Side-chain edits in a minibinder against tRNA-splicing endonuclease

The target was the tRNA-splicing endonuclease (endA) of Methanosarcina mazei.

Target sequence: MNLLKTQLKGDRVLAGKEAVAELYKTGYFGRPKDDGLELSLVEAAYLQSRGKLDIELEGKLLGFRAFFEQASLRQQNFELKYIVYKDLKERGYYVQPSAADFRVYPRGSHPGKSAAKIFVHVLSERQPLSVKLLQESVASAENVHKQFILAVVDEESDLTFYEIKSASPKGEMPEPFPAVKADATFLEDRVIAWDAEASGALYSRGFYGKMLDPERLQLSLVESLYLFSRGVIVVRDRKGKIFSFDEFVEKASEIEGSFLRKYSAYKALRDSGHVVKTGFKFGTHFRVYRKVESIEKIPHSEYLVNVIPEDYEFRLPVMSGAVRLANSVRKRMLFAVEKGEEVEYLDIGRVKM

Starting binder sequence: SPEVQEEIQKLLKEIQDLAKRAQEMGDPRAARLVQFIARTIKLFLERLLETGDELLLELAKQYIKRLEQRVKQLEQQAEEG

The two are predicted to dock like this:
Amino acid sequence: MNLLKTQLKGDRVLAGKEAVAELYKTGYFGRPKDDGLELSLVEAAYLQSRGKLDIELEGKLLGFRAFFEQASLRQQNFELKYIVYKDLKERGYYVQPSAADFRVYPRGSHPGKSAAKIFVHVLSERQPLSVKLLQESVASAENVHKQFILAVVDEESDLTFYEIKSASPKGEMPEPFPAVKADATFLEDRVIAWDAEASGALYSRGFYGKMLDPERLQLSLVESLYLFSRGVIVVRDRKGKIFSFDEFVEKASEIEGSFLRKYSAYKALRDSGHVVKTGFKFGTHFRVYRKVESIEKIPHSEYLVNVIPEDYEFRLPVMSGAVRLANSVRKRMLFAVEKGEEVEYLDIGRVKM
Amino acid sequence: SPEVQEEIQKLLKEIQDLAKRAQEMGDPRAARLVQFIARTIKLFLERLLETGDELLLELAKQYIKRLEQRVKQLEQQAEEG
Repeated sequence: MNLLKTQLKGDRVLAGKEAVAELYKTGYFGRPKDDGLELSLVEAAYLQSRGKLDIELEGKLLGFRAFFEQASLRQQNFELKYIVYKDLKERGYYVQPSAADFRVYPRGSHPGKSAAKIFVHVLSERQPLSVKLLQESVASAENVHKQFILAVVDEESDLTFYEIKSASPKGEMPEPFPAVKADATFLEDRVIAWDAEASGALYSRGFYGKMLDPERLQLSLVESLYLFSRGVIVVRDRKGKIFSFDEFVEKASEIEGSFLRKYSAYKALRDSGHVVKTGFKFGTHFRVYRKVESIEKIPHSEYLVNVIPEDYEFRLPVMSGAVRLANSVRKRMLFAVEKGEEVEYLDIGRVKM
Repeated sequence: SPEVQEEIQKLLKEIQDLAKRAQEMGDPRAARLVQFIARTIKLFLERLLETGDELLLELAKQYIKRLEQRVKQLEQQAEEG
């Protein structure tokens, strides 16, 4: 049985017109051209490994090793892309290589039936991931109503897939601020509110802080600035001097790394109707509740949130750990991206293909 | 009260002026901090428009005075450089 003869040229593999019927019309491999079929390097390697074609370079037949080595020189990340392409094909997907790595059809669909609904970007676990570029890629996919998936290849060539979406979390809490301020004191690394009535209201209706005893409320620094900025508390030092906002921010920033960035996300989440508490027990900045009705019966929080600058670069093992932990406790992992005065959210979750 | 509301509007203008002066400095980190504080005081003042509480108004005046001192210090450093 004669195999299709093809030619390696640049970063493509060229086949004759007979390949259109044998490869494109039966399996949607490659791109039909005027005089034949153009294959990407990953498609050609996959088809060669399955005995569907022979590949020549300058008149010499290339075995799989020789072709794979040539493809590696001609395409950045070829090895990673081949691993992902092969896996998706073996799972039964139709996959079209593109500038955005892969366009993938959902199960039961193919190019002759519908458009691809999934964009897949390929990375090694060792490669950094720019948040700015990620936000742009997710936005581009969402603008055309496509799912964005990141395929991460580990050092043993095992694959993990992440769905990444923009998010606009909205809570259901009313704004139950008392009109009257309460005195508070900045002590070491936290703030204590002294008025029993105000402390009780902040705790039981607003779900701020934690009661130190039946009359006194203990507040975190982000909780304190939020209440302070709204005139709900007046913050004093040990000598009774009133803090200004700049003095509070300076002292809080000495105590807590990235205080203002954390506060920007805290404020945004509270302003959008959430209850926001520390996520320390989960290794995150915050755990977030859509709704809390009473202090006696607090539900499970819906989100874990980490706050990052807009020029952040993910370390994929760290991102993977955060997403896995959130999933194990049945929460969504959000990354709050600080952009000047605003916060934008990325929802990152592990998915099965 | 109308007198308190008029005073708050004057203070809001002062905050806008301080934020603008901070933008004209050559130190992006200092300008960002001053703008954050200005926005925080602005939020505080906007809530005072809803209540008219004279005690909170006096606190706002203290906060604005402190921010003005900070901006003057930064402007002085820029002129000496």

All structures and outcomes below were computed with a structural model, so they are plausible predictions that no measurement has checked.

The first variant combined I37L and T40A in the binder's second helix with Y63F in its third. The modelled interface deteriorated, and the starting design remained the incumbent. L37 and F63 kept their predecessors' partners, while A40 still touched the target's F245 but no longer reached S229. Alanine may have underfilled this site, although no edit was isolated.

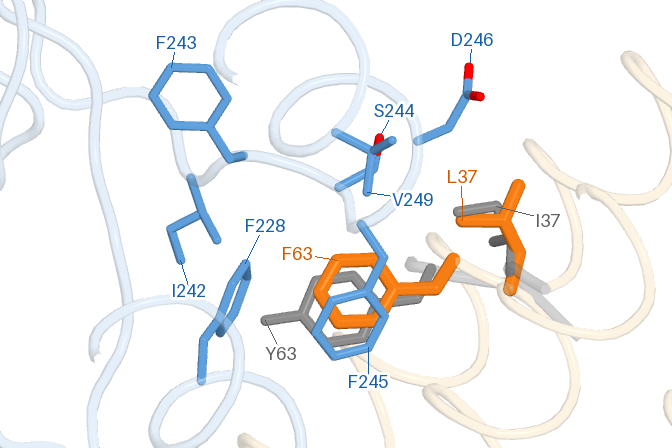
Y63F and I37L, with old side chains in gray, new ones in orange and target residues, including F228, F245 and D246, in blue. In every panel, a dashed line is a polar contact in that particular model; the text goes by what most predictions agree on, which may be fewer bonds.

Pairing T40N with L43W, both in the second helix, left predicted binding about the same, and neither was kept. N40 exchanged contact with the target's S229 for a hydrogen bond to Y263, and W43 leaned against K267, which leucine had only grazed. Losses elsewhere, including the salt bridge from binder R39 to target E341, may have offset these gains.

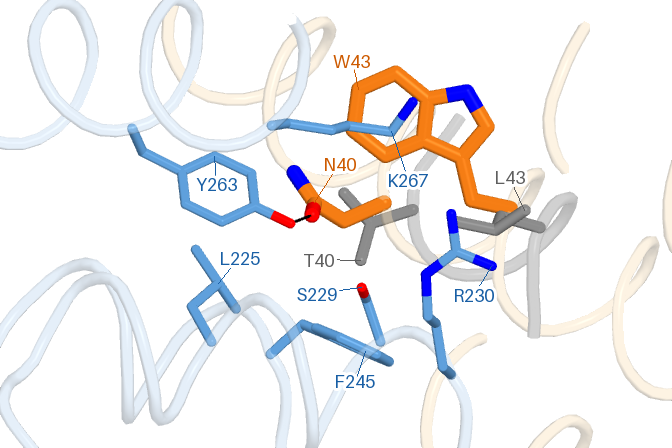
T40N and L43W near target residues S229, F245, Y263 and K267.

With F36Y and L43E in the same helix, the modelled interface was no better or worse, and the incumbent stood. E43 formed a salt bridge with the target's K267. Y36 hydrogen-bonded to target S264 but lost the nonpolar contacts phenylalanine had made with L225 and V249, so a gain and a cost may have cancelled.

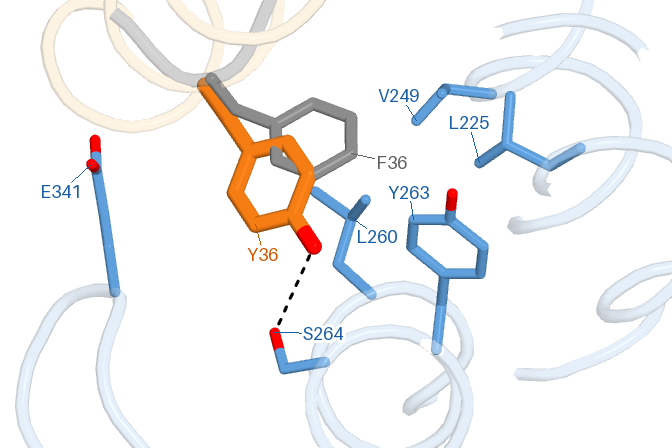
F36Y among target residues L225, V249, L260, Y263 and S264.

The variant carrying T40M and L43Y was expected to be a much weaker binder and was discarded. It could not be placed reliably on the target, so its contacts offered no explanation. Both side chains had grown, and crowding near the target's S229 was one possible cause.

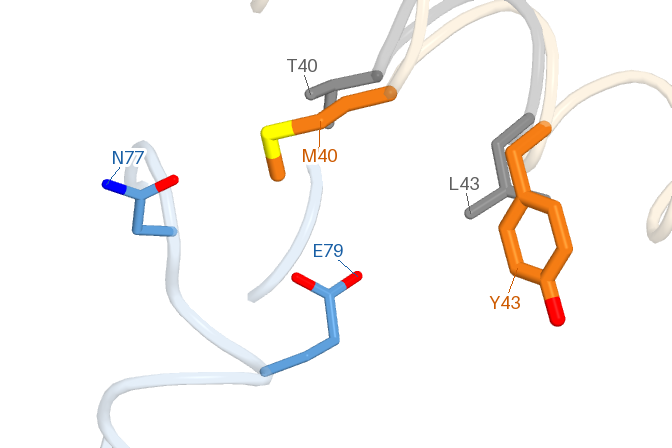
T40M and L43Y with target residues N77 and E79, the old binder superimposed on the new pose.

Next came T40I together with Y63F and Q73R in the third helix. The modelled interface improved greatly, and this variant became the incumbent. Isoleucine branches like threonine but is wholly nonpolar, and it added the target's L225 to the existing contacts with S229 and F245. F63 retained tyrosine's partners, and position 73 had no lasting contact before or after. Better filling of a hydrophobic site by I40 was the likeliest reason, though the three edits were only assessed together.

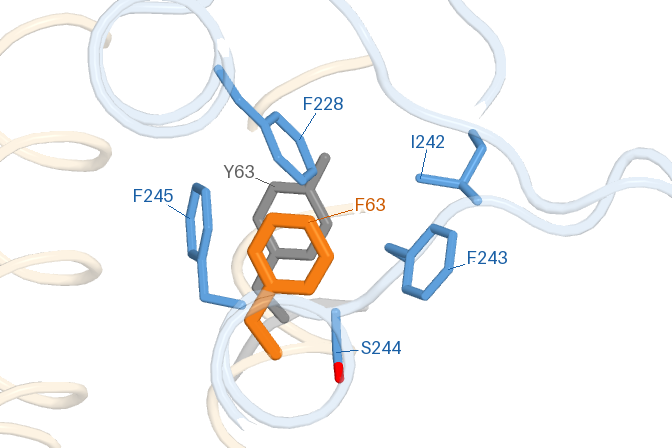
Y63F beside target residues F228, S244 and F245.

F44V, in the second helix, made the modelled interface deteriorate sharply and was dropped. The phenylalanine ring had rested against the target's S229, G231 and F245, and with valine no dependable binding arrangement emerged. A short, branched side chain probably could not span that surface.

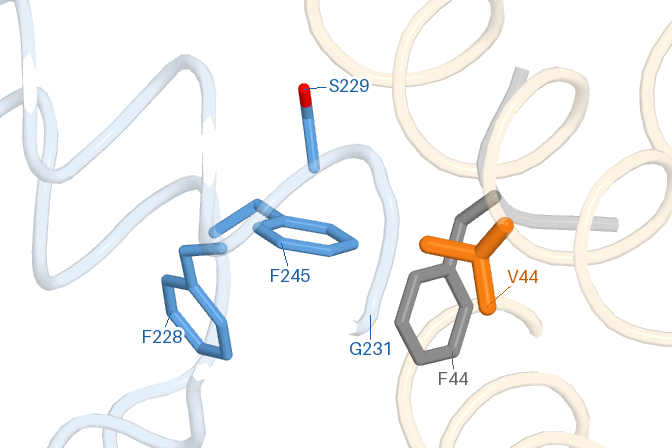
F44V with target residues F228, S229, G231 and F245.

L43E was then tried alone. The variant was expected to be a much stronger binder and replaced the incumbent. Leucine had lain against the target's R230; glutamate preserved that contact and formed salt bridges with R230 and K267. An acid appeared to suit this basic patch. Its earlier showing might have been masked by F36Y or by the different background.

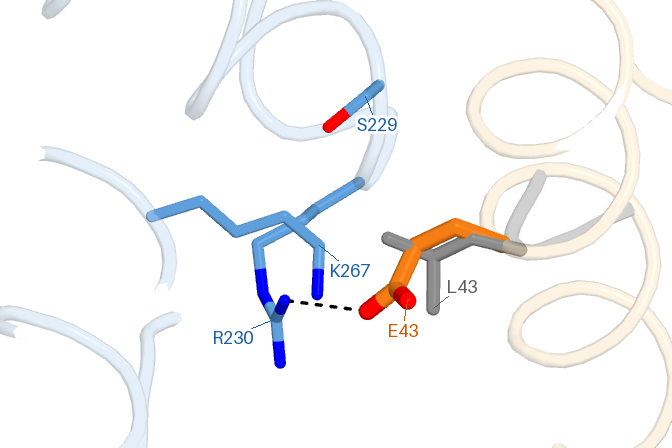
L43E near target residues S229, R230 and K267.

On its own, I37L made no appreciable difference to predicted binding and was not retained. Isoleucine had touched the target's D246, and leucine also reached F245 and V249, without evident benefit. This tolerance pointed tentatively to T40A as the liability in the first variant.

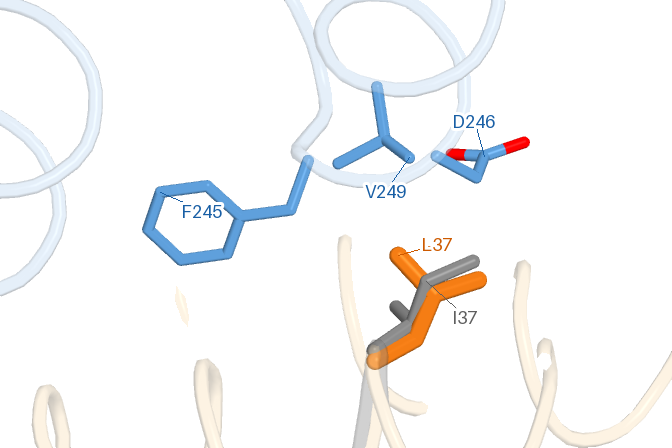
I37L beside target residues F245, D246 and V249.

After Q35R, in the second helix, the modelled interface was about as good as before, and the incumbent stayed. Glutamine had lacked a steady partner, whereas arginine formed a salt bridge with the target's E341. Such a pair can yield little if water solvates the separate charges equally well.

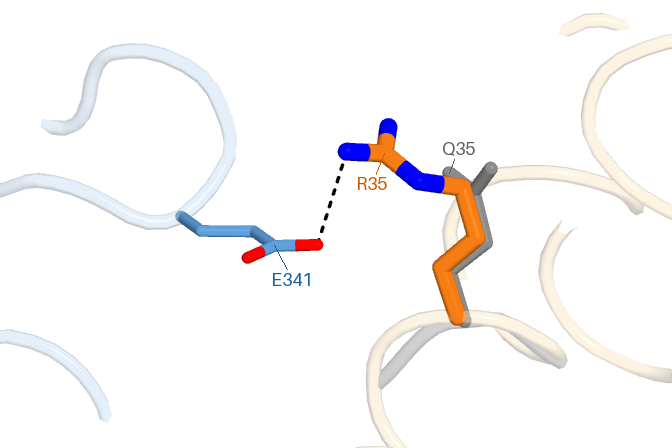
Q35R and target residue E341.

Combining I37K with I40M gave a variant expected to be a far weaker binder, which was set aside. Its position on the target was uncertain. The isoleucines had contacted the target's D246 and its L225, S229 and F245 patch, respectively. Lysine brought charge close to nonpolar surface, and methionine may have fitted poorly. Both variants containing M40 fared badly, but each carried another edit.

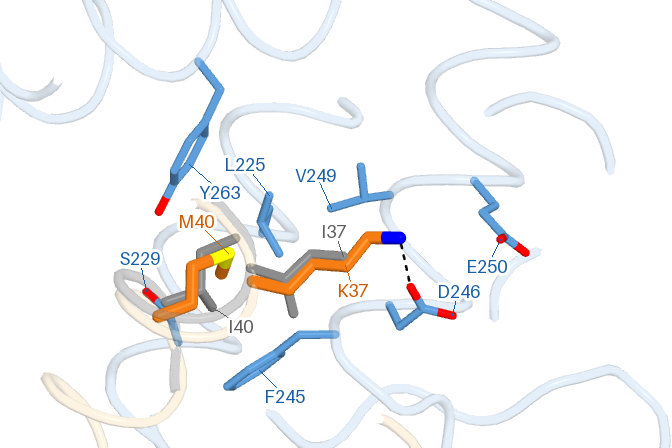
I40M and I37K with target residues including L225, S229, F245 and D246.

R29M, in the second helix, left the expected binding strength essentially unchanged and was not carried forward. Neither side chain engaged the target persistently, which probably explained the indifference.

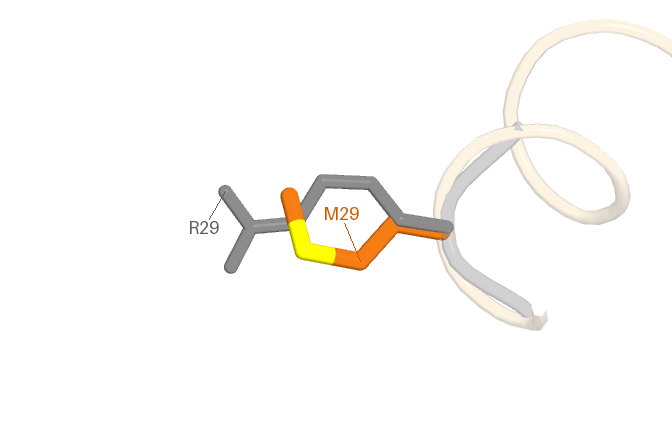
R29M, with no target residue near enough to be drawn.

With L55F, in the third helix, the modelled interface improved slightly, giving a new incumbent. Leucine had only brushed the target's K181, while the larger ring settled against both K181 and I242. It plausibly extended the nonpolar contact, since lysine offers a hydrocarbon stem as well as a charge.

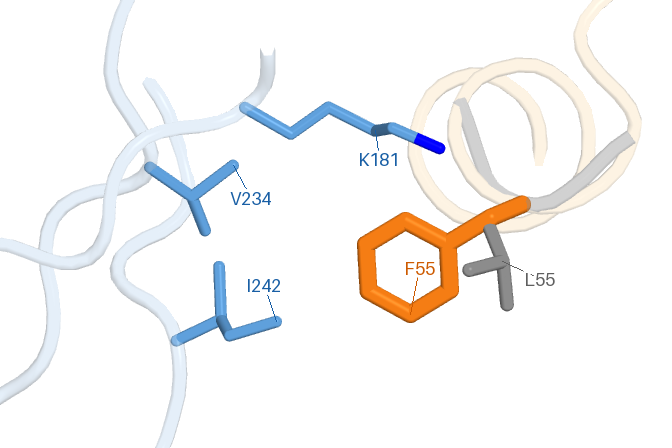
L55F near target residues K181, V234 and I242.

F36M and I37N were introduced together. The modelled interface deteriorated markedly, and both were rejected. M36 kept the target's L260 and Y263 but lost V249, while N37 lay against F245 and hydrogen-bonded to the backbone of D246. Removing the ring, placing an amide by nonpolar surface, or both could have been responsible; the modest contact changes did not fully explain so large a decline.

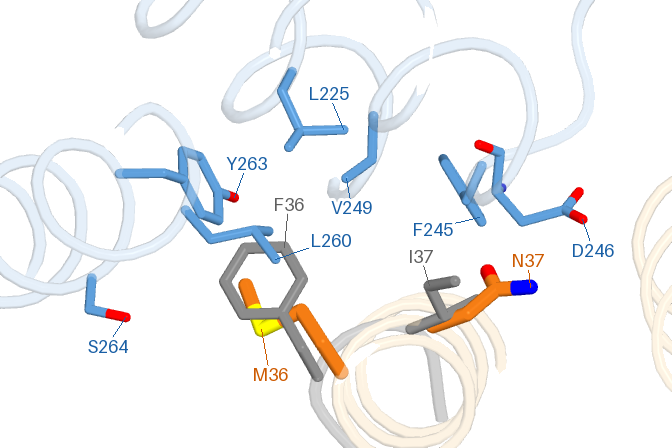
F36M and I37N among target residues F245, D246, V249, L260 and Y263.

The third-helix edit R66H was expected to bind about as well as the incumbent, which was retained. Arginine's salt bridges to the target's D246 and E247 gave way to hydrogen bonds with the same residues, and histidine also touched S244. These acids seemed to accept either kind of polar partner.

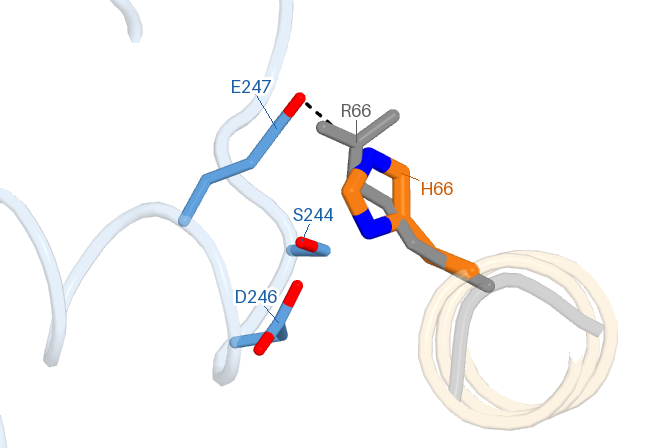
R66H beside target residues S244, D246 and E247.

The best design overall carried T40I, L43E, L55F, Y63F and Q73R. Its interface was modelled with confidence, and it was expected to be a much stronger binder than the starting design.

Final binder sequence: SPEVQEEIQKLLKEIQDLAKRAQEMGDPRAARLVQFIARIIKEFLERLLETGDEFLLELAKQFIKRLEQRVKRLEQQAEEG

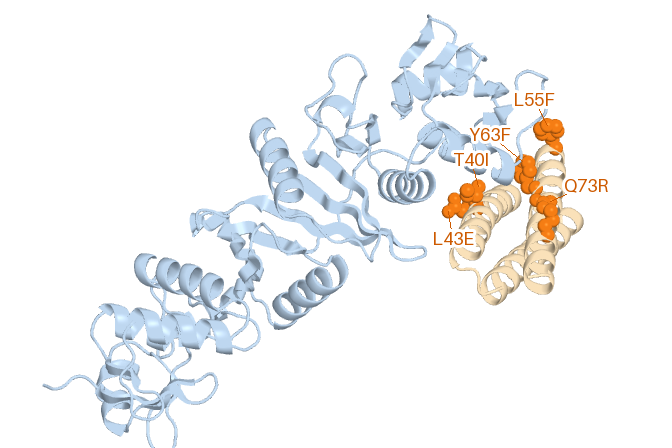
The final complex, with the target in pale blue, the binder in pale orange and side chains that differ from the start as orange spheres.

The predictions favored a nonpolar core contributed by the binder's second and third helices. Phenylalanine suited position 36, against the target's V249, L260 and Y263, and position 44, against S229 and F245. Isoleucine at 40 appeared to suit the target's L225 and F245, with the binder's aromatic residue 63 covering F228 and F245. Around this core, glutamate at 43, facing target K267, brought a large predicted gain, and phenylalanine at 55 a slight one. Binder R66 and R70 met the target's acidic D246, E247 and E250, though histidine served about as well at 66.

The predictions argued most directly against shrinking binder F44 to valine. On the less certain evidence of combined edits, they also disfavored alanine or methionine at 40, methionine at 36, and lysine or asparagine at 37. Added contacts alone, as with R35 or L37, did not guarantee stronger predicted binding.